Q: The target is human Protein turtle homolog B, Ig-like domain: PTFTETPPQYIEAKEGGSITMTCTAFGNPKPIVTWLKEGTLLGASGKYQVSDGSLTVTSVSREDRGAYTCRAYSIQGEAVHTTHLLVQ

The starting minibinder is: SRRRIRRIVEEVFEQFAQPLGEYMSDRDFDEAYSRIRRALRRMRRRIERGGRRISRRELQRRAIRVIMRVLREFYREQRRRRRQ

The predicted pose of the binder on its target:
Amino acid sequence: PTFTETPPQYIEAKEGGSITMTCTAFGNPKPIVTWLKEGTLLGASGKYQVSDGSLTVTSVSREDRGAYTCRAYSIQGEAVHTTHLLVQ
Amino acid sequence: SRRRIRRIVEEVFEQFAQPLGEYMSDRDFDEAYSRIRRALRRMRRRIERGGRRISRRELQRRAIRVIMRVLREFYREQRRRRRQ
Repeated sequence: PTFTETPPQYIEAKEGGSITMTCTAFGNPKPIVTWLKEGTLLGASGKYQVSDGSLTVTSVSREDRGAYTCRAYSIQGEAVHTTHLLVQ
Repeated sequence: SRRRIRRIVEEVFEQFAQPLGEYMSDRDFDEAYSRIRRALRRMRRRIERGGRRISRRELQRRAIRVIMRVLREFYREQRRRRRQ
């Protein structure tokens, strides 16, 4: 699959705020997009909201900084993109 | 734990199930869903029998690998049936 939209290599969020990162993947059938933090798959929780290729990190703190990877899966293969969250 | 393993695997599967429902007929979805659930159950039983601790990351990776293997096999069968 191929990404048609990805976040920038670096994104910034204010401590206490929320930030949404979006990956859009192209393919037939449509690829499945997941999000990982430093190699671990992220699921829906109070901290993270995951839907349709978007990851929202809520109540951002210094512990949330670091590498976030979206990974697209299809029957033809995989694609990955990594974005680094900087916290102010 | 068997509850920890089951919970982690189900969380992974839920992220894949919703997109599948959008791309398939109801019949194809039910079949793919059933195949994936059976394959994940076999994986879980094998891990539980082993008795070794397995990290959340590794368990997630194995679950995704199983899901994608089943989907690739299912898609190949769908293409073959259409050509007949």

A: All structures and binding changes here are computed predictions rather than measurements.

Q: What does Q60E do in the binder's third helix?

A: Computed binding goes down sharply. Gln60 rests against the target's Leu41 and hydrogen-bonds to its backbone, whereas the glutamate variant has no reliable predicted placement. Glutamate is similar in size but charged, and lacks the amide's hydrogen-bond donor, which may be what this loop needs.

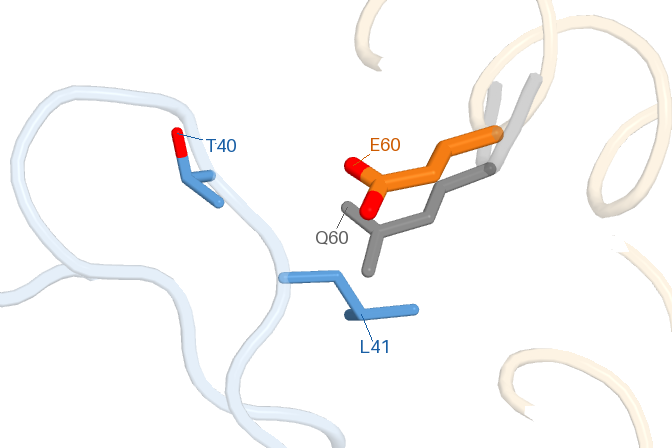
Q60E beside target Thr40 and Leu41, with the old side chain gray, the new one orange and target residues blue. Only one of the repeated predictions is pictured each time, with dashes for its possible hydrogen bonds; the text counts only contacts that most of the models share.

Q: How does Y75L fare, farther along that helix?

A: It ranks far lower than the reference, which is still the starting design. The binder's Tyr75 lies against Pro29 and Ile75 in the target's loops. With leucine, the binder's position is uncertain. Leucine is hydrophobic too, so the ring's reach or flat face probably matters.

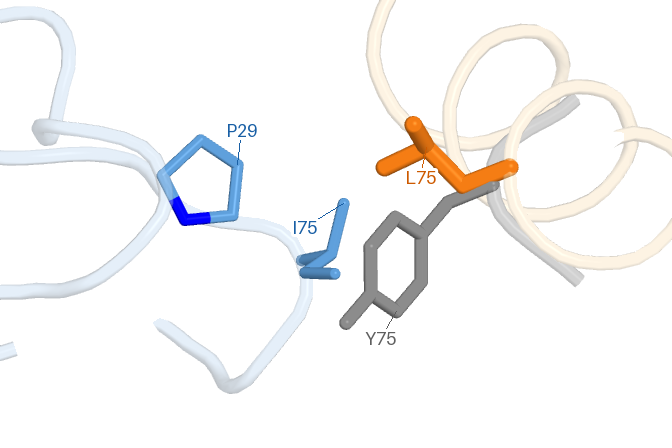
Y75L near target Pro29 and Ile75, with the variant overlaid on the earlier pose.

Q: What about Q15K, in the first helix?

A: The variant scores far below the reference. Gln15 touches the target's Leu41 and hydrogen-bonds to the backbone of Leu42. Lysine leaves no dependable arrangement to inspect, though a charge beside that leucine is plausibly unwelcome.

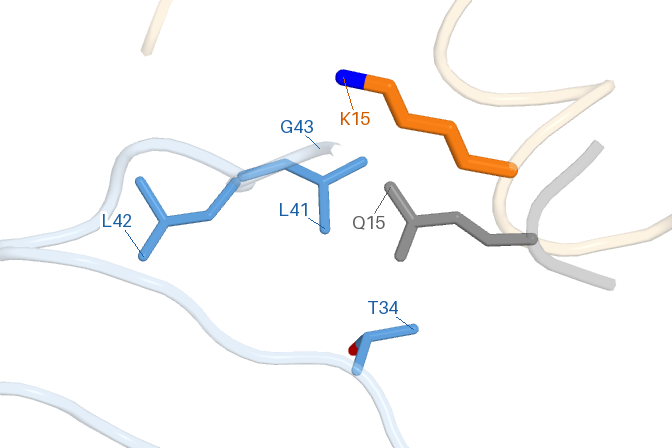
Q15K with target Thr34, Leu41, Leu42 and Gly43.

Q: And R72Q, in the third helix?

A: It is greatly inferior by the score. Arg72 leans on the target's Ile75, and with glutamine the complex cannot be placed with confidence. Arginine's long carbon stem can cover a hydrophobic neighbor, so lost reach may be responsible, although the charge changes too.

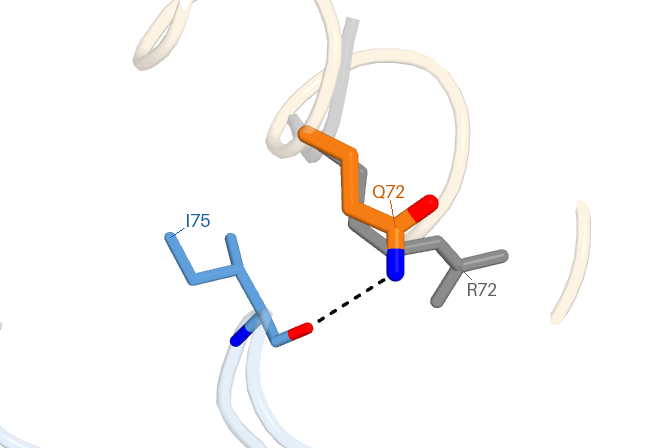
R72Q next to target Ile75.

Q: Where does L20R leave the first helix's binder?

A: It ranks much lower. Leu20 sits against Ile32 on a target strand, and the arginine variant finds no convincing fit. A large charged group is probably a poor substitute in this hydrophobic contact.

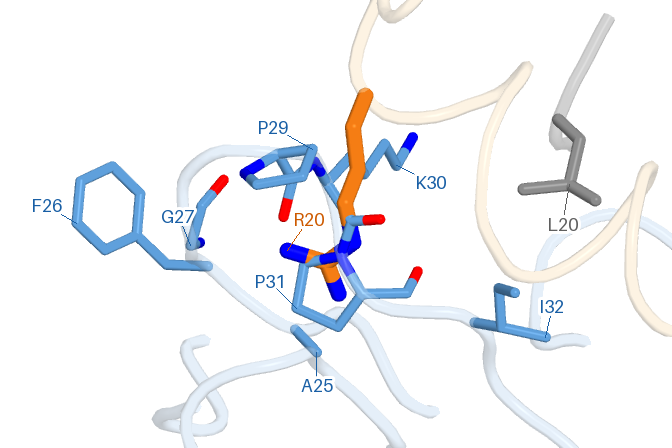
L20R overlaid on the earlier pose, near target residues including Pro29, Lys30, Pro31 and Ile32.

Q: What happens with Y75K?

A: Computed binding goes down steeply. Tyrosine's contact with the target's Pro29 and Ile75 gives way to an unresolved interface. Lysine has length but no flat ring, and it brings charge to a nonpolar patch.

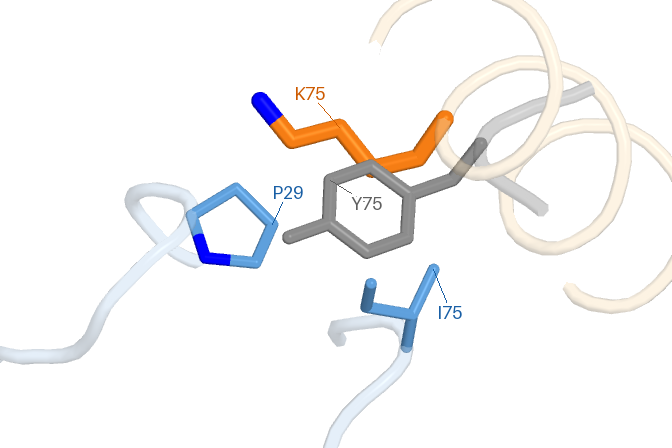
Y75K beside target Pro29 and Ile75.

Q: And the opposite charge, Y75E?

A: This scores far below the reference, again without a trustworthy placement. Since leucine, lysine and glutamate all fare badly, the likeliest common cause is losing the ring against the target's Pro29 and Ile75.

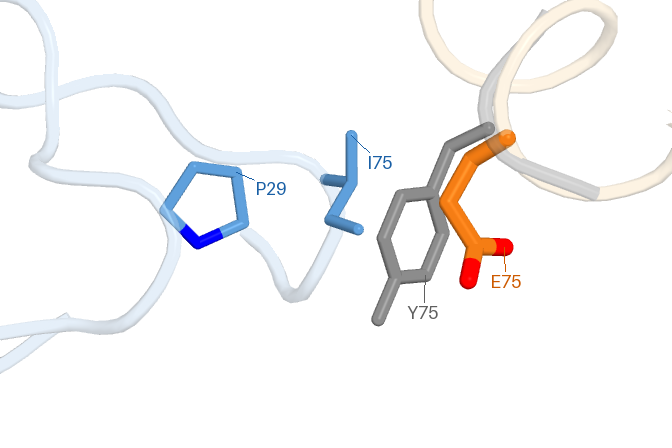
Y75E superimposed on the earlier pose, with target Pro29 and Ile75.

Q: What comes of Q15I?

A: It ranks far higher and becomes the reference. Isoleucine gives up glutamine's hydrogen bond to the target's Leu42 backbone, but keeps the Leu41 contact and adds Gly43. Elsewhere, the binder's Tyr23 gains a hydrogen bond to the backbone of target Pro31. A branched nonpolar side chain seems to suit this loop, and may seat the whole helix better.

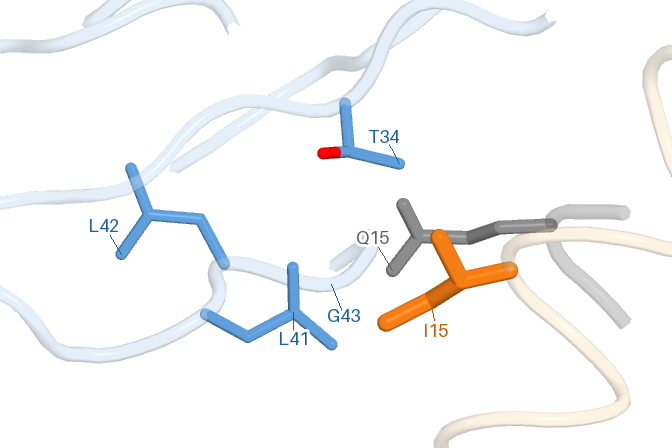
Q15I among target Thr34, Leu41, Leu42 and Gly43.

Q: From there, what does I15N do?

A: The variant is much inferior by the score, so Ile15 stays. Asparagine still meets the target's Leu41 and restores the hydrogen bond to Leu42, but loses Gly43. With glutamine and lysine also trailing isoleucine, nonpolar coverage appears to be worth more here than that bond.

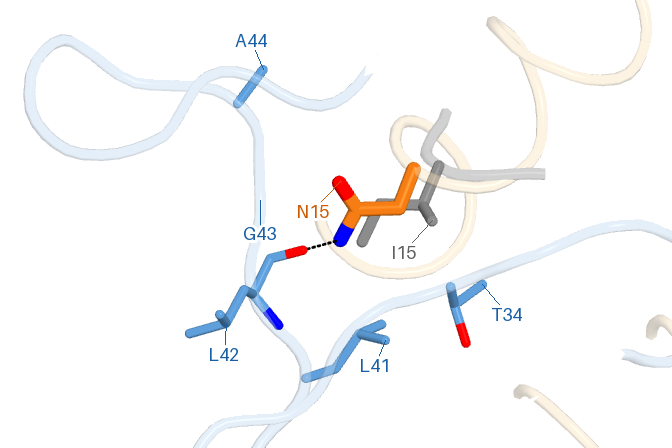
I15N with target Thr34, Leu41, Leu42, Gly43 and Ala44.

Q: How does R57Q compare, early in the third helix?

A: Computed binding goes up, and the replacement joins Q15I in the reference. In the design carrying Q15I alone, Arg57 only grazes the target's Gly39. Glutamine settles against Gly39 and Thr40, hydrogen-bonding to Thr40 and to the backbone of Glu38. The shorter, neutral amide apparently matches this loop's polar groups better.

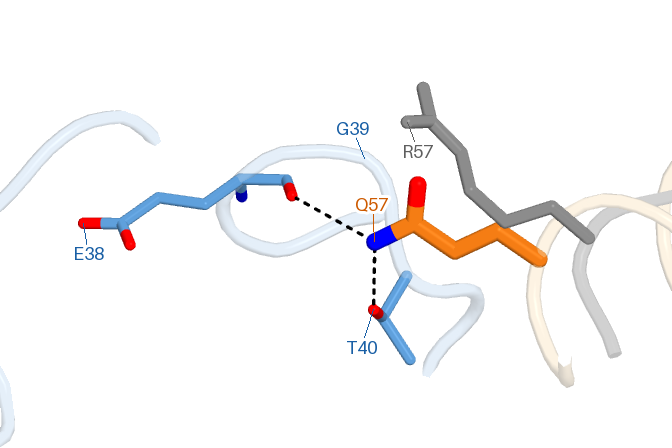
R57Q alongside target Glu38, Gly39 and Thr40.

Q: What is the effect of P19Q, in the first helix?

A: It ranks about level with the reference, so Pro19 is kept. Both residues touch the target's Ile32, and glutamine adds a hydrogen bond to the Val33 backbone. That bond may merely repay the cost of displacing water and fixing a flexible side chain in place.

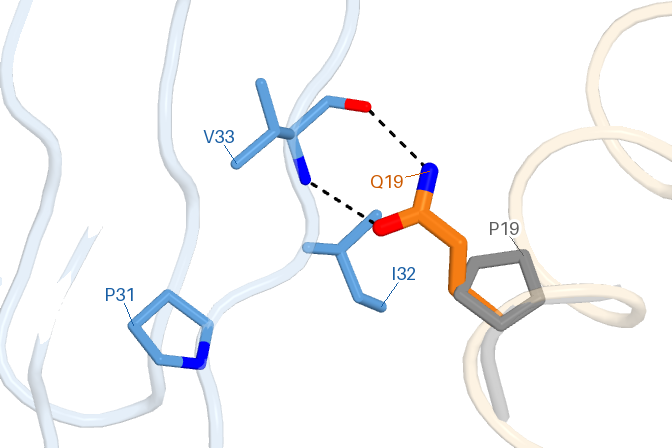
P19Q near target Pro31, Ile32 and Val33.

Q: And next door, Q18P?

A: It scores below the reference and is dropped. Neither glutamine nor proline makes lasting contact with the target, so the contacts do not explain this. Proline lacks the backbone hydrogen that helices use for bonding, and placing one beside Pro19 might distort the first helix.

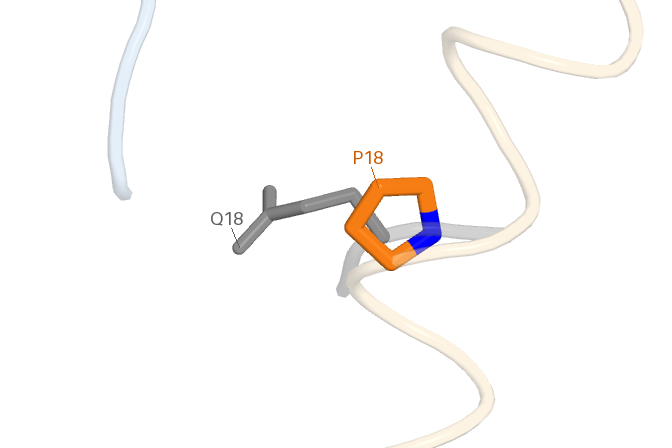
Q18P, with no target residue near enough to be drawn.

Q: What about M68S, in the third helix?

A: Computed binding goes down a long way. Met68 lies on Tyr73 and Ser74 in a target strand, while the serine variant has no well-defined position on the target. Serine is small and polar, and probably leaves that surface uncovered.

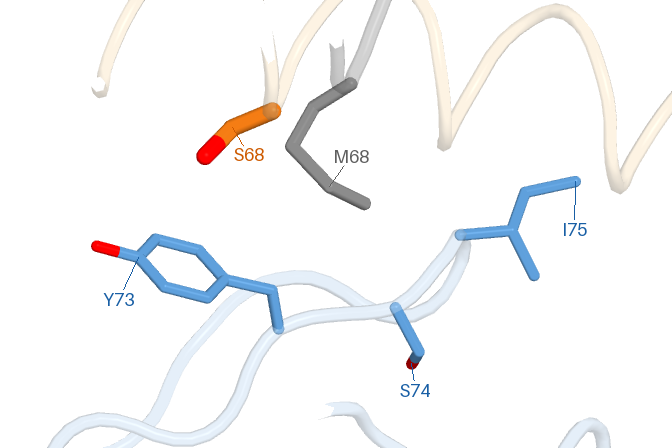
M68S with target Tyr73, Ser74 and Ile75.

Q: How does Y23Q turn out, in the first helix?

A: The score is essentially unchanged, and Tyr23 remains. Tyrosine rests on the target's Lys30 and hydrogen-bonds to the Pro31 backbone. Glutamine bonds to the Lys30 backbone instead. One polar link to this loop seems able to stand in for another.

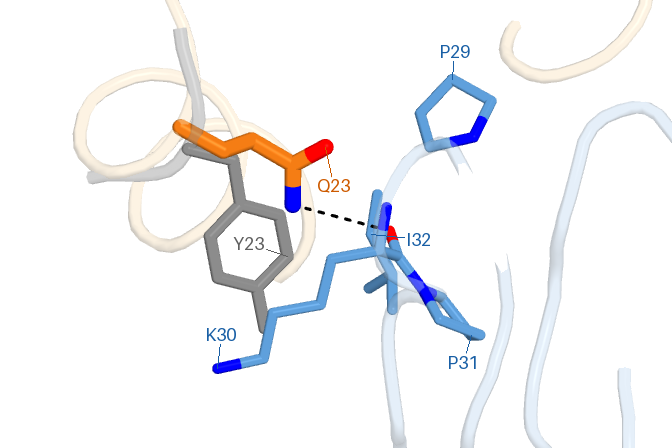
Y23Q beside target Pro29, Lys30, Pro31 and Ile32.

Q: What does E11F bring, earlier in that helix?

A: It scores about the same as the reference and is not carried forward. Glu11 has no persistent partner on the target, whereas phenylalanine reaches Leu41, Leu42 and Gly43. Meanwhile, the binder's Gln57 stops packing against target Thr40. The gain and loss may cancel, so extra contact alone does not guarantee a higher rank.

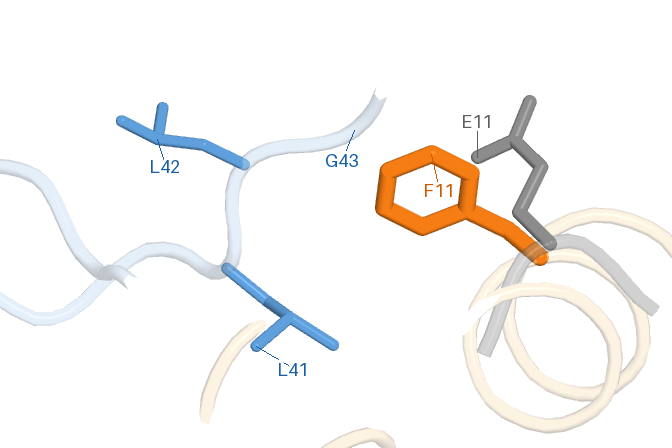
E11F next to target Leu41, Leu42 and Gly43.

Q: And M68W?

A: It ranks far lower, so Met68 stays. Tryptophan keeps methionine's contacts with the target's Tyr73 and Ser74 and adds Ile32, which does not in itself explain the drop. Taken with serine, it suggests a size requirement: flexible methionine fits, while a bulky, rigid ring system may crowd the interface.

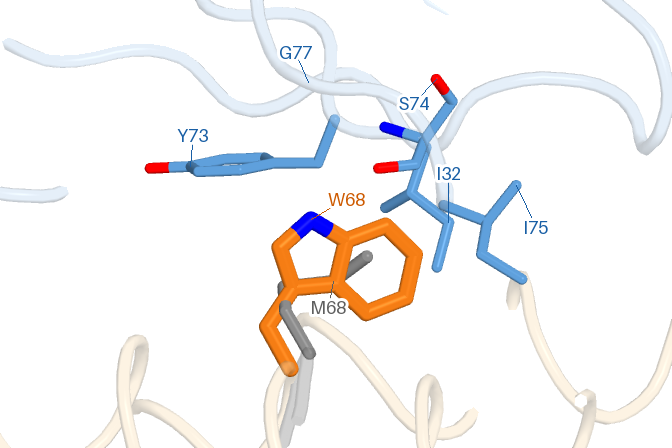
M68W amid target Ile32, Tyr73, Ser74, Ile75 and Gly77.

Q: Which design is best overall?

A: The one carrying Q15I+R57Q, which ranks far higher than the start and has a confidently predicted interface. Its sequence is: SRRRIRRIVEEVFEIFAQPLGEYMSDRDFDEAYSRIRRALRRMRRRIERGGRRISRQELQRRAIRVIMRVLREFYREQRRRRRQ

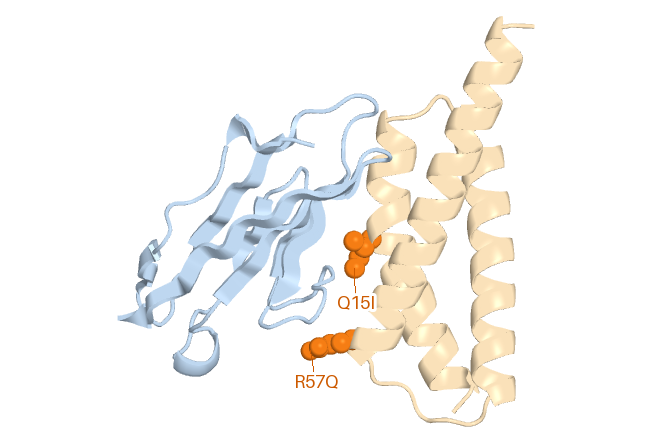
The final complex, with the target pale blue, the binder pale orange and the side chains that differ from the start as orange spheres.

Q: What does this target want from a binder?

A: The predictions favor nonpolar coverage from the first and third helices, with neutral amides along the target's Glu38 to Leu41 loop.

In the first helix, that means a branched hydrophobic Ile15 against target Leu41 and Gly43, and Leu20 against target Ile32. The binder's Val12 also meets Leu41, and Phe16 covers Ile32, Thr34 and Tyr73, though neither is tested by replacement. Binder positions 11, 19 and 23 tolerate the alternatives tried, without benefit.

In the third helix, the predictions favor Gln57 and Gln60 for hydrogen bonds to the loop, and a medium-sized, flexible Met68 on target Tyr73 and Ser74, with the untested Ile64 also touching Tyr73. They also favor the long Arg72 on target Ile75, and the ring of Tyr75 across target Pro29 and Ile75.

On the binder, they argue against polar or charged residues at 15, arginine at 20, glutamate at 60 and proline at 18. They likewise disfavor a much smaller or bulkier side chain at 68, glutamine at 72, and giving up the ring at 75.